# Side-chain changes in a nanobody directed at O13800

The target was the protein with UniProt accession O13800, or a domain of it.

Target sequence: MNQVTQFSGNSANLMLYWILKSYYSRFDRIMWIDTLGTFNPAALPLPCLEKTMLVRSFDAQGLKDAVDELESNLKSSEDQAYALCIDSFSNPIGLLMAQGNISFAHAFMMTLGRKCRILTRKFRLAVYLSTSLVYIKQLHLSKPALGNSWPFCLDHSYILEDQQHNKCLVHCNQSRKDLLGCSQLFLLLKGSFTHEYLTIDFYNGTPVSVSSKLHVSPSLYHSSTLNSPS

Starting nanobody, numbered sequentially along the chain: DVQLVESGGGLVQPGGSLRLSCAASGRTFSSYAVGWFRQAPGKEREFIGAISGSGGSTYYAVSEKGRFTISRDNSKNTLYLQMNSLRPEDTAVYYCAARSGYTRLSYSDYDYWGQGTLVTVSS

Structure prediction before any mutation:
């Protein structure tokens, strides 16, 4: 609840909808920041929508302004529980980086990420982010965008790998409870059968179940990302 | 201080469109969060949406279902509300409101108000 959680991949926004569909009764207010113009109100129950504020922000400054607005509302309503969903966090940051001043974009991103994390500690706030994946050709592996410093702003990070038949595998990429587990998980993906996975089934674009497994699933054995040479 | 004047209201058939304008006078329009509210007969003022002082984000009550778009033109000190696919339920007096600082959802947090413009949606 009082944490920053990232979901990365093409289906990451479906996880955001699933979380709200499952847990909206725990929140008094919801802010959904739509940076792609793709928000689908049909994916959520009406009682959830009635407590949702949609924010349309297509650049990094708009994203910052929305988070500042949330902070102002949190300060005026300290007893209320809030959810913040950002779909997608990586898009406006990527656009800022493309303008050529990478150092400024990185500082902007890290300042905003730290602010989100601080807000989750100070107020009754849960933050859920979607980000893109980037393919690393040398490793034959996709990992979350935004570089090596960004995970310090996160409590949890999950990678969504799309599967056939409207399924999606969810890999735990990072957890604050076990940062050594994130390192061991990366090593385990390179050559071990012992993985922790979440399997999500989708129906009409909505996640309907989540499970975890301690062993490599048959679908993962067929994934080229696990057979890549180092 | 800021003075606000709404315009563009009128009678429209269901399914039609209207564009409301809010002309502001004052020294620092870009330093105000500005929003649209409406009040149907016998109801409380309700938030429609707002735009931040920087203009970087627009905020919407999801109940509008994407039919309304807010924009601003700082060179003309004007806020716009584009309303599409209008329904009889959209009949109300539409108000422009401004406050110094950040956007708020509650009408009681806005310091400056226009006189309102009537929108009637009727076949």
């Amino acid at each position: 609840m009082n944490q920053v959680t990232q979901f990365s991949g093409n289906s990451a926004n479906l996880m955001l909808y699933w979380i709200l569909k499952s847990y909206y009764s725990r929140f008094d207010r919801i802010m959904w920041i739509d940076t792609l113009g793709t928000f689908n109100p049909a994916a959520l129950p009406l009682p959830c929508l009635e407590k949702t504020m949609l924010v349309r922000s297509f650049d990094a400054q708009g994203l910052k302004d929305a988070v500042d607005e949330l902070e102002s509302n949190l300060k005026s309503s300290e007893d209320q529980a809030y959810a913040l969903c950002i779909d997608s966090f990586s898009n406006p940051i990527g656009l800022l980086m493309a303008q050529g001043n990478i150092s400024f974009a990185h500082a902007f991103m890290m300042t905003l990420g730290r602010k989100c994390r601080i807000l989750t500690r100070k107020f009754r706030l849960a933050v859920y982010l979607s980000t893109s994946l980037v393919y690393i050709k040398q490793l034959h592996l996709s990992k979350p965008a935004l570089g090596n410093s960004w995970p310090f702003c996160l409590d949890h990070s999950y990678i969504l790998e799309d599967q056939q038949h409207n399924k999606c595998l969810v890999h735990c990429n990072q957890s604050r409870k076990d940062l050594l587990g994130c390192s061991q998980l990366f090593l385990l993906l390179k050559g071990s059968f012992t993985h922790e996975y979440l399997t999500i089934d989708f129906y009409n674009g909505t996640p309907v179940s989540v499970s975890s497994k301690l062993h490599v699933s048959p679908s993962l054995y067929h994934s080229s990302t696990l057979n890549s040479p180092s | 201080d800021v003075q606000l004047v709404e315009s563009g209201g009128g009678l429209v058939q269901p399914g039609g469109s209207l564009r409301l304008s809010c002309a502001a006078s004052g020294r620092t329009f870009s330093s105000y969060a500005v929003g649209w509210f409406r009040q149907a007969p016998g109801k409380e003022r309700e938030f429609i949406g707002a735009i931040s002082g920087s203009g970087g984000s627009t905020y919407y009550a999801v109940s509008e279902k994407g039919r309304f778009t807010i924009s601003r033109d700082n060179s003309k000190n004007t806020l716009y509300l584009q309303m599409n696919s209008l329904r009889p339920e959209d009949t109300a007096v539409y108000y422009c409101a401004a406050r110094s600082g950040y956007t708020r959802l509650s009408y009681s947090d806005y310091d400056y108000w226009g006189q309102g413009t009537l929108v009637t949606v009727s076949s």

All structures were computer models, and the binding outcomes were predicted from them rather than measured.

## Arg104→Ala

In the binder's CDR3, Arg104, which hydrogen-bonded to target Ser72, was shortened to alanine. The mutant was predicted to behave as a compromised binder, so the starting design remained the parent. Ala104 made no steady contact, suggesting that a longer side chain was needed to reach this target helix.

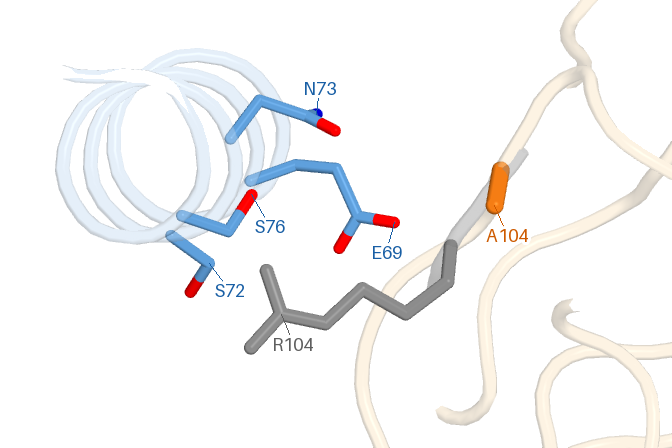
Arg104→Ala beside target Glu69, Ser72, Asn73 and Ser76, with the old side chain gray, the new one orange and target residues blue. Throughout, dashed lines are the polar contacts of just the one model drawn; the description keeps to bonds found in a majority of the models.

## Thr58→Glu, Tyr102→Thr and Arg104→Leu

In CDR2, Thr58 shared a backbone hydrogen bond with target Arg56. Binder Tyr102 lay against target Asp68 and Ser72, and Arg104 bonded to the latter. Replacing all three rendered the binder more potent in prediction, and this mutant became the parent.

Glu58 kept the backbone bond, added a salt bridge to target Arg56 and met target Phe58, whose backbone now paired with binder Gly56. Leu104 rested on target Glu69 and bonded to it through its backbone, while Thr102 only grazed the helix. Either loop could have supplied the gain.

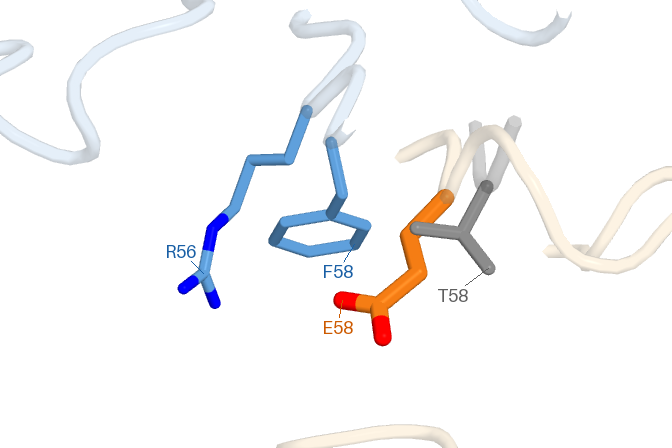
Thr58→Glu with target Arg56 and Phe58.

## Glu58→Val

Binder Glu58, which engaged target Arg56 and Phe58, was changed to valine. Relative to the parent, which was retained, this was predicted to be neutral for binding. Val58 lost the salt bridge but preserved the backbone bond and the Phe58 contact, so the charge appeared dispensable.

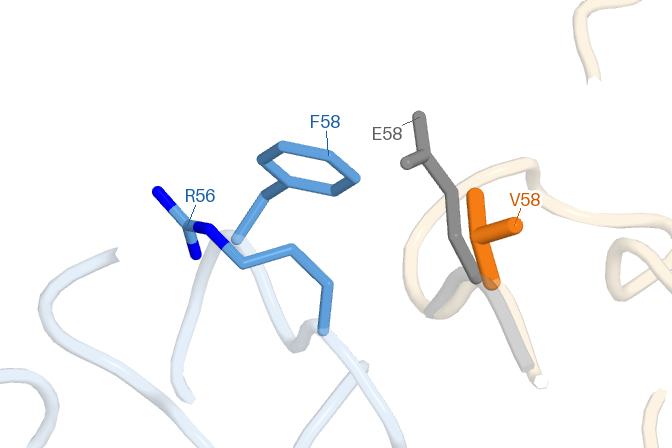
Glu58→Val with target Arg56 and Phe58.

## Ser57→Thr

Binder Ser57, hydrogen-bonded to target Ser57 and the backbone of target Gly62, became threonine. The computed verdict was an equivalent binder, and the parent stood. Thr57 bonded to and packed against target Ser57, but the Gly62 bond and some neighboring CDR2 contacts disappeared, perhaps making an even trade.

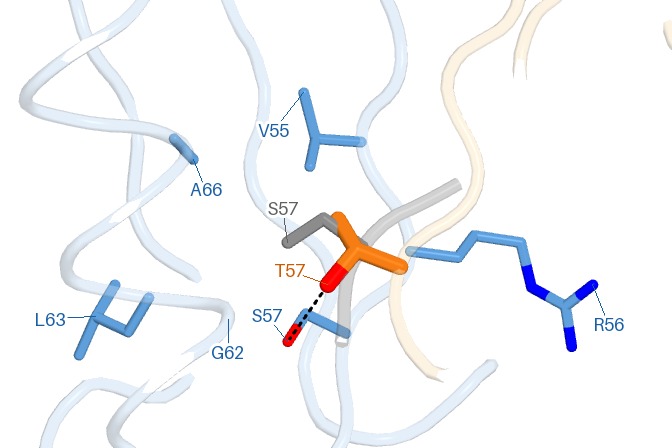
Ser57→Thr near target Val55, Arg56, Ser57 and Gly62.

## Glu58→Thr and Leu104→Ala

These changes replaced the binder residues touching target Arg56 and Phe58 (Glu58) and target Glu69 (Leu104). The mutant behaved as a weaker binder in the models and was set aside. Thr58 kept only its backbone bond, and Ala104 merely brushed target Asn73 and Ser76. The loss echoed the earlier alanine at 104, although position 58 may have contributed.

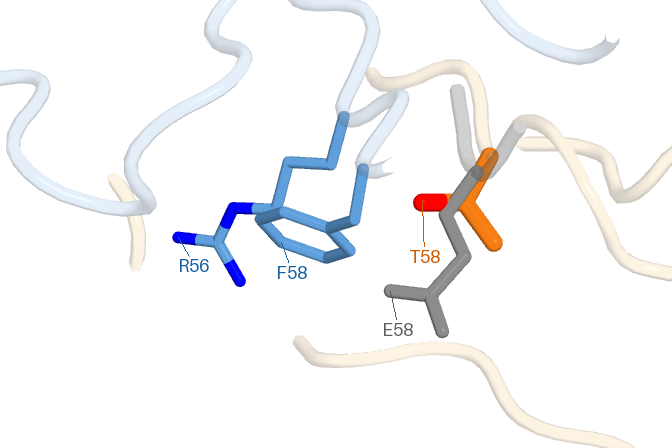
Glu58→Thr with target Arg56 and Phe58.

## Gly56→Asn, Ser57→Thr and Leu105→Met

In the parent, Gly56 paired with the backbone of target Phe58, Ser57 bonded to target Ser57 and Gly62, and Leu105 lay on target Met53. Together the changes raised predicted potency, and all were carried forward.

Asn56 packed against target Asp59 and hydrogen-bonded to it, Thr57 made only glancing contacts, and Met105 stayed on target Met53. An amide is a good donor to a carboxylate, making Asn56 a plausible contributor, but no mutant isolated it.

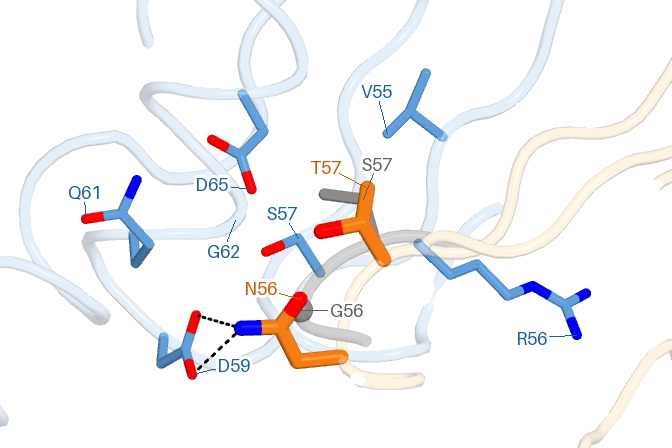
Gly56→Asn and Ser57→Thr near target Ser57, Asp59, Gly62 and Asp65.

## Asn56→Leu, Glu58→Trp and Thr102→Asn

Binder Asn56 bonded to target Asp59, Glu58 now held only its backbone bond to target Arg56, and Thr102 skimmed target Glu69 and Ser72. Their replacement was predicted to be strongly detrimental, and the parent was kept.

Leu56 lost the Asp59 bond, Trp58 lay across target Arg56 and Phe58, and Asn102 had no stable partner. Binder Val62 also lost its hold on target Phe39 and Thr52. A nonpolar group beside an aspartate, or a bulky ring disturbing the strand pairing, might have been responsible.

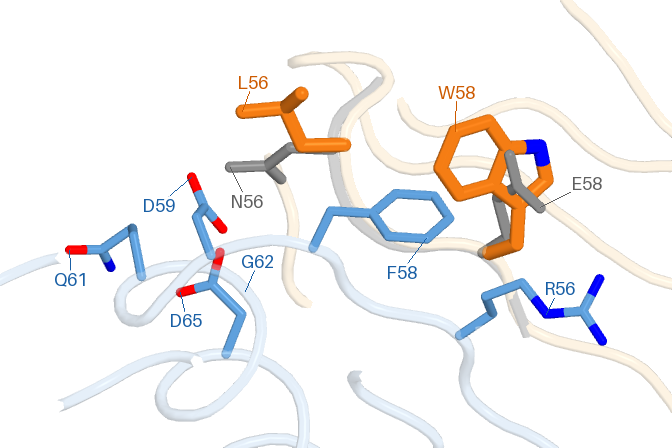
Glu58→Trp and Asn56→Leu near target Arg56, Phe58 and Asp59.

## Lys65→Tyr

Framework Lys65, which leaned on target Leu49, became tyrosine. The mutant was modeled as equivalent to the parent and was not adopted. The ring reached target Phe39, Leu54 and Arg56, but binder Val62 lost its backbone bond to target Thr52, possibly offsetting the new packing.

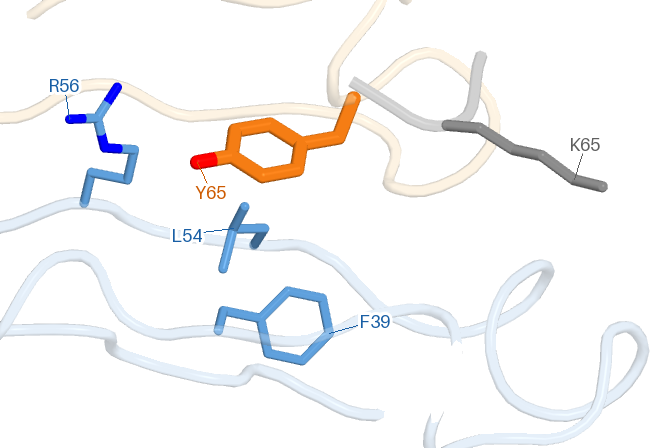
Lys65→Tyr with target Phe39, Leu54 and Arg56, the old binder laid onto the new pose.

## Gly53→Ser, Tyr59→Phe and Ser108→Glu

Binder Tyr59 sat against target Met53, Val55, Ala66 and Glu69, whereas binder Gly53 and Ser108 had no steady contacts. The changes left predicted potency about the same, and the parent stayed. Phe59 touched the same residues and the other two positions remained free, suggesting that the tyrosine hydroxyl mattered little.

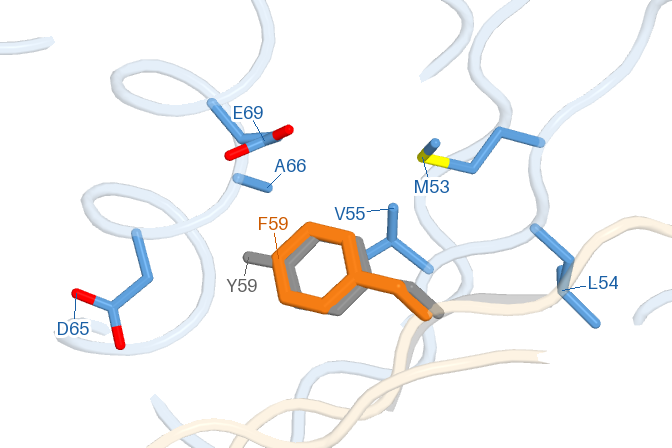
Tyr59→Phe among target Met53, Val55, Ala66 and Glu69.

## Val62→Leu and Thr103→Arg

Framework Val62 nestled among target Phe39, Leu49, Thr52, Met53 and Leu54, with a backbone bond to Thr52. Binder Thr103 lightly touched target Glu69, Ser72 and Asn73. Changing both was predicted to benefit binding, and the mutant became the parent.

Leu62 retained all those contacts except Met53, while Arg103 still only skirted the helix. Leucine may have filled the hydrophobic patch better, or arginine may have complemented nearby acidic residues, but the contacts did not settle the matter.

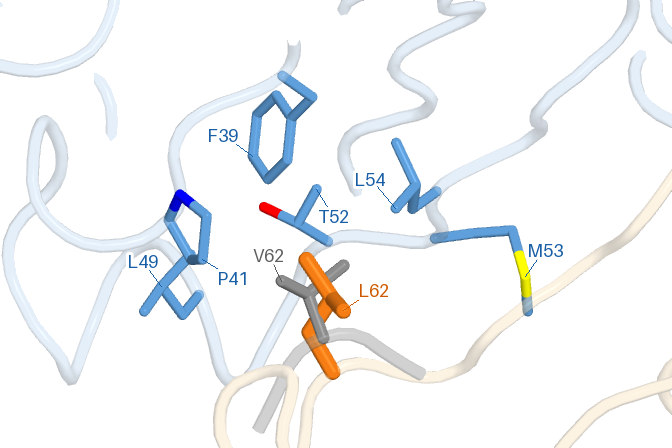
Val62→Leu among target Phe39, Leu49, Thr52 and Leu54.

## Ser54→Arg, Tyr59→Phe and Ser108→Glu

In this parent, Ser54 and Ser108 lacked stable partners, and Tyr59 touched target Val55 and Glu69. The changes were predicted to be neutral and were not kept. Phe59 added target Ala66 to its contacts, while neither new charge engaged the target, probably explaining their lack of effect.

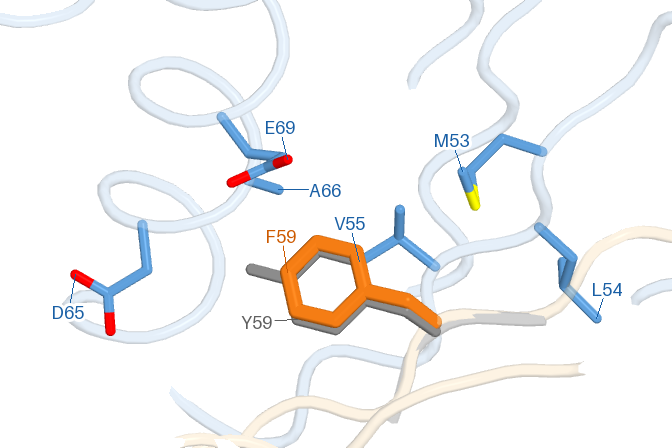
Tyr59→Phe near target Val55, Ala66 and Glu69.

## Lys65→Tyr, Met105→Leu and Ser106→Phe

Binder Lys65 now touched target Leu46, Met105 rested on target Met53, and Ser106 had no steady contact. For the triple mutant the computed verdict was an impaired binder, so the parent remained.

Tyr65 met target Leu46 and Leu49, and Phe106 lay on target Arg29 and Met53. Leu105 moved to target Glu69 and Ser72, while binder Leu104 stopped packing against Glu69. Since Tyr65 had been tolerated and Leu105 had previously reached Met53, the new phenyl ring may have displaced CDR3, though it was not tested alone.

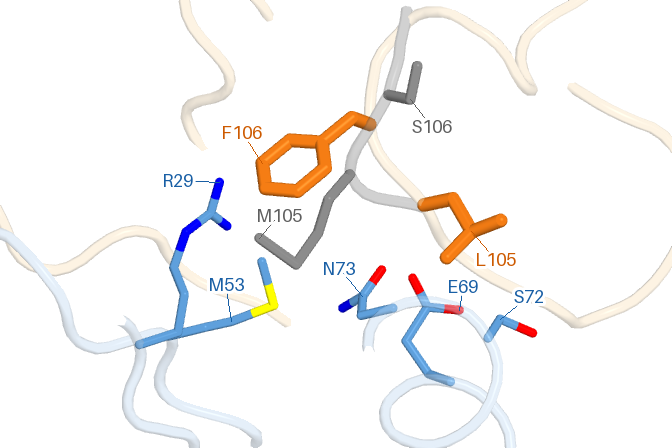
Met105→Leu and Ser106→Phe near target Arg29, Met53, Glu69 and Ser72.

## Arg27→Phe

In CDR1, Arg27, which had no lasting target contact, became phenylalanine. The mutant was predicted to bind like the parent, which was retained. Phe27 also touched nothing on the target, presumably lying too far away to matter.

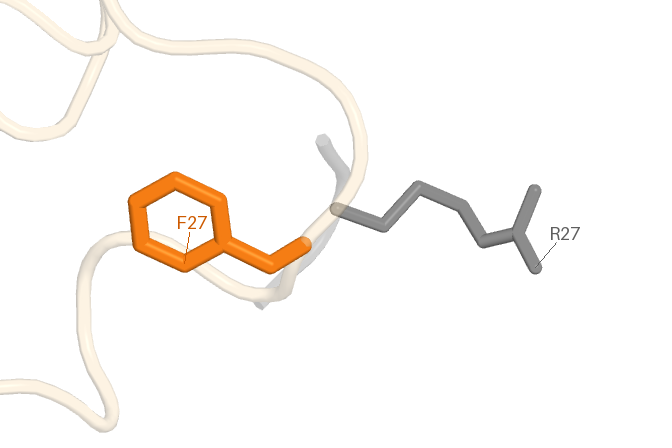
Arg27→Phe, the old binder laid onto the new pose, with no target residue near enough to draw.

## Tyr59→Phe and Arg99→Lys

Binder Tyr59 packed against target Val55 and Glu69, and Arg99 scarcely reached the latter. The two changes rendered the binder neither more nor less potent in prediction and were not carried forward. Phe59 added target Met53 and Ala66, Lys99 made no steady contact, and binder Asn56 exchanged its bond to target Asp59 for a backbone bond to target Ser57. These rearrangements apparently balanced out.

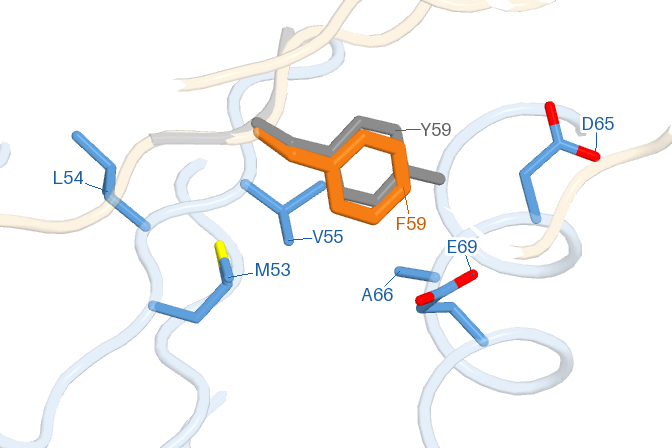
Tyr59→Phe beside target Met53, Val55, Ala66 and Glu69.

## The final design and the target's preferences

The best design carried Gly56→Asn, Ser57→Thr, Thr58→Glu, Val62→Leu, Tyr102→Thr, Thr103→Arg, Arg104→Leu and Leu105→Met. It was predicted to bind far better than the starting nanobody, with moderate confidence in its modeled interface.

Final sequence: DVQLVESGGGLVQPGGSLRLSCAASGRTFSSYAVGWFRQAPGKEREFIGAISGSGNTEYYALSEKGRFTISRDNSKNTLYLQMNSLRPEDTAVYYCAARSGTRLMSYSDYDYWGQGTLVTVSS

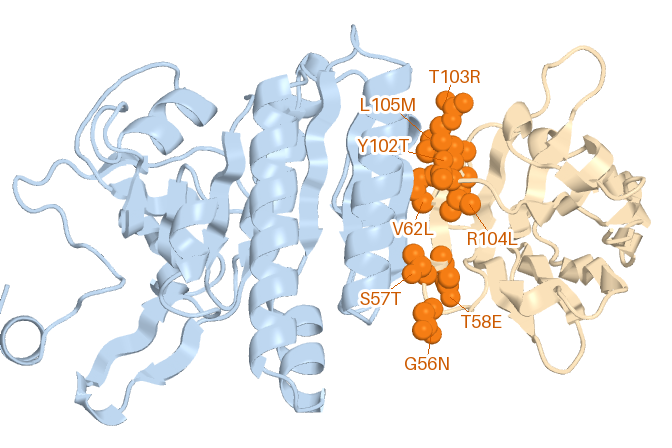
The final complex, with the target pale blue, the binder pale orange and side chains differing from the start as orange spheres.

The predictions favored a binder whose CDR2 and adjoining framework ran along a target strand, with backbone bonds from positions 58, 60 and 62 to target Arg56, Leu54 and Thr52. They favored asparagine at binder position 56, facing target Asp59, and leucine at 62, in the patch formed by target Phe39, Leu49 and Leu54. Glutamate or valine served at 58, serine or threonine at 57, and tyrosine or phenylalanine at 59. In CDR3, the preferred design placed Leu104 against target Glu69 and Met105 on target Met53. Every gain came from combined changes, so these individual preferences remained inferences.

The predictions disfavored alanine at 104 and, with less certainty about which change was to blame, combinations bringing leucine to 56 and tryptophan to 58, or phenylalanine to 106. Changes at binder positions without target contacts, such as 27 and 108, offered no predicted benefit.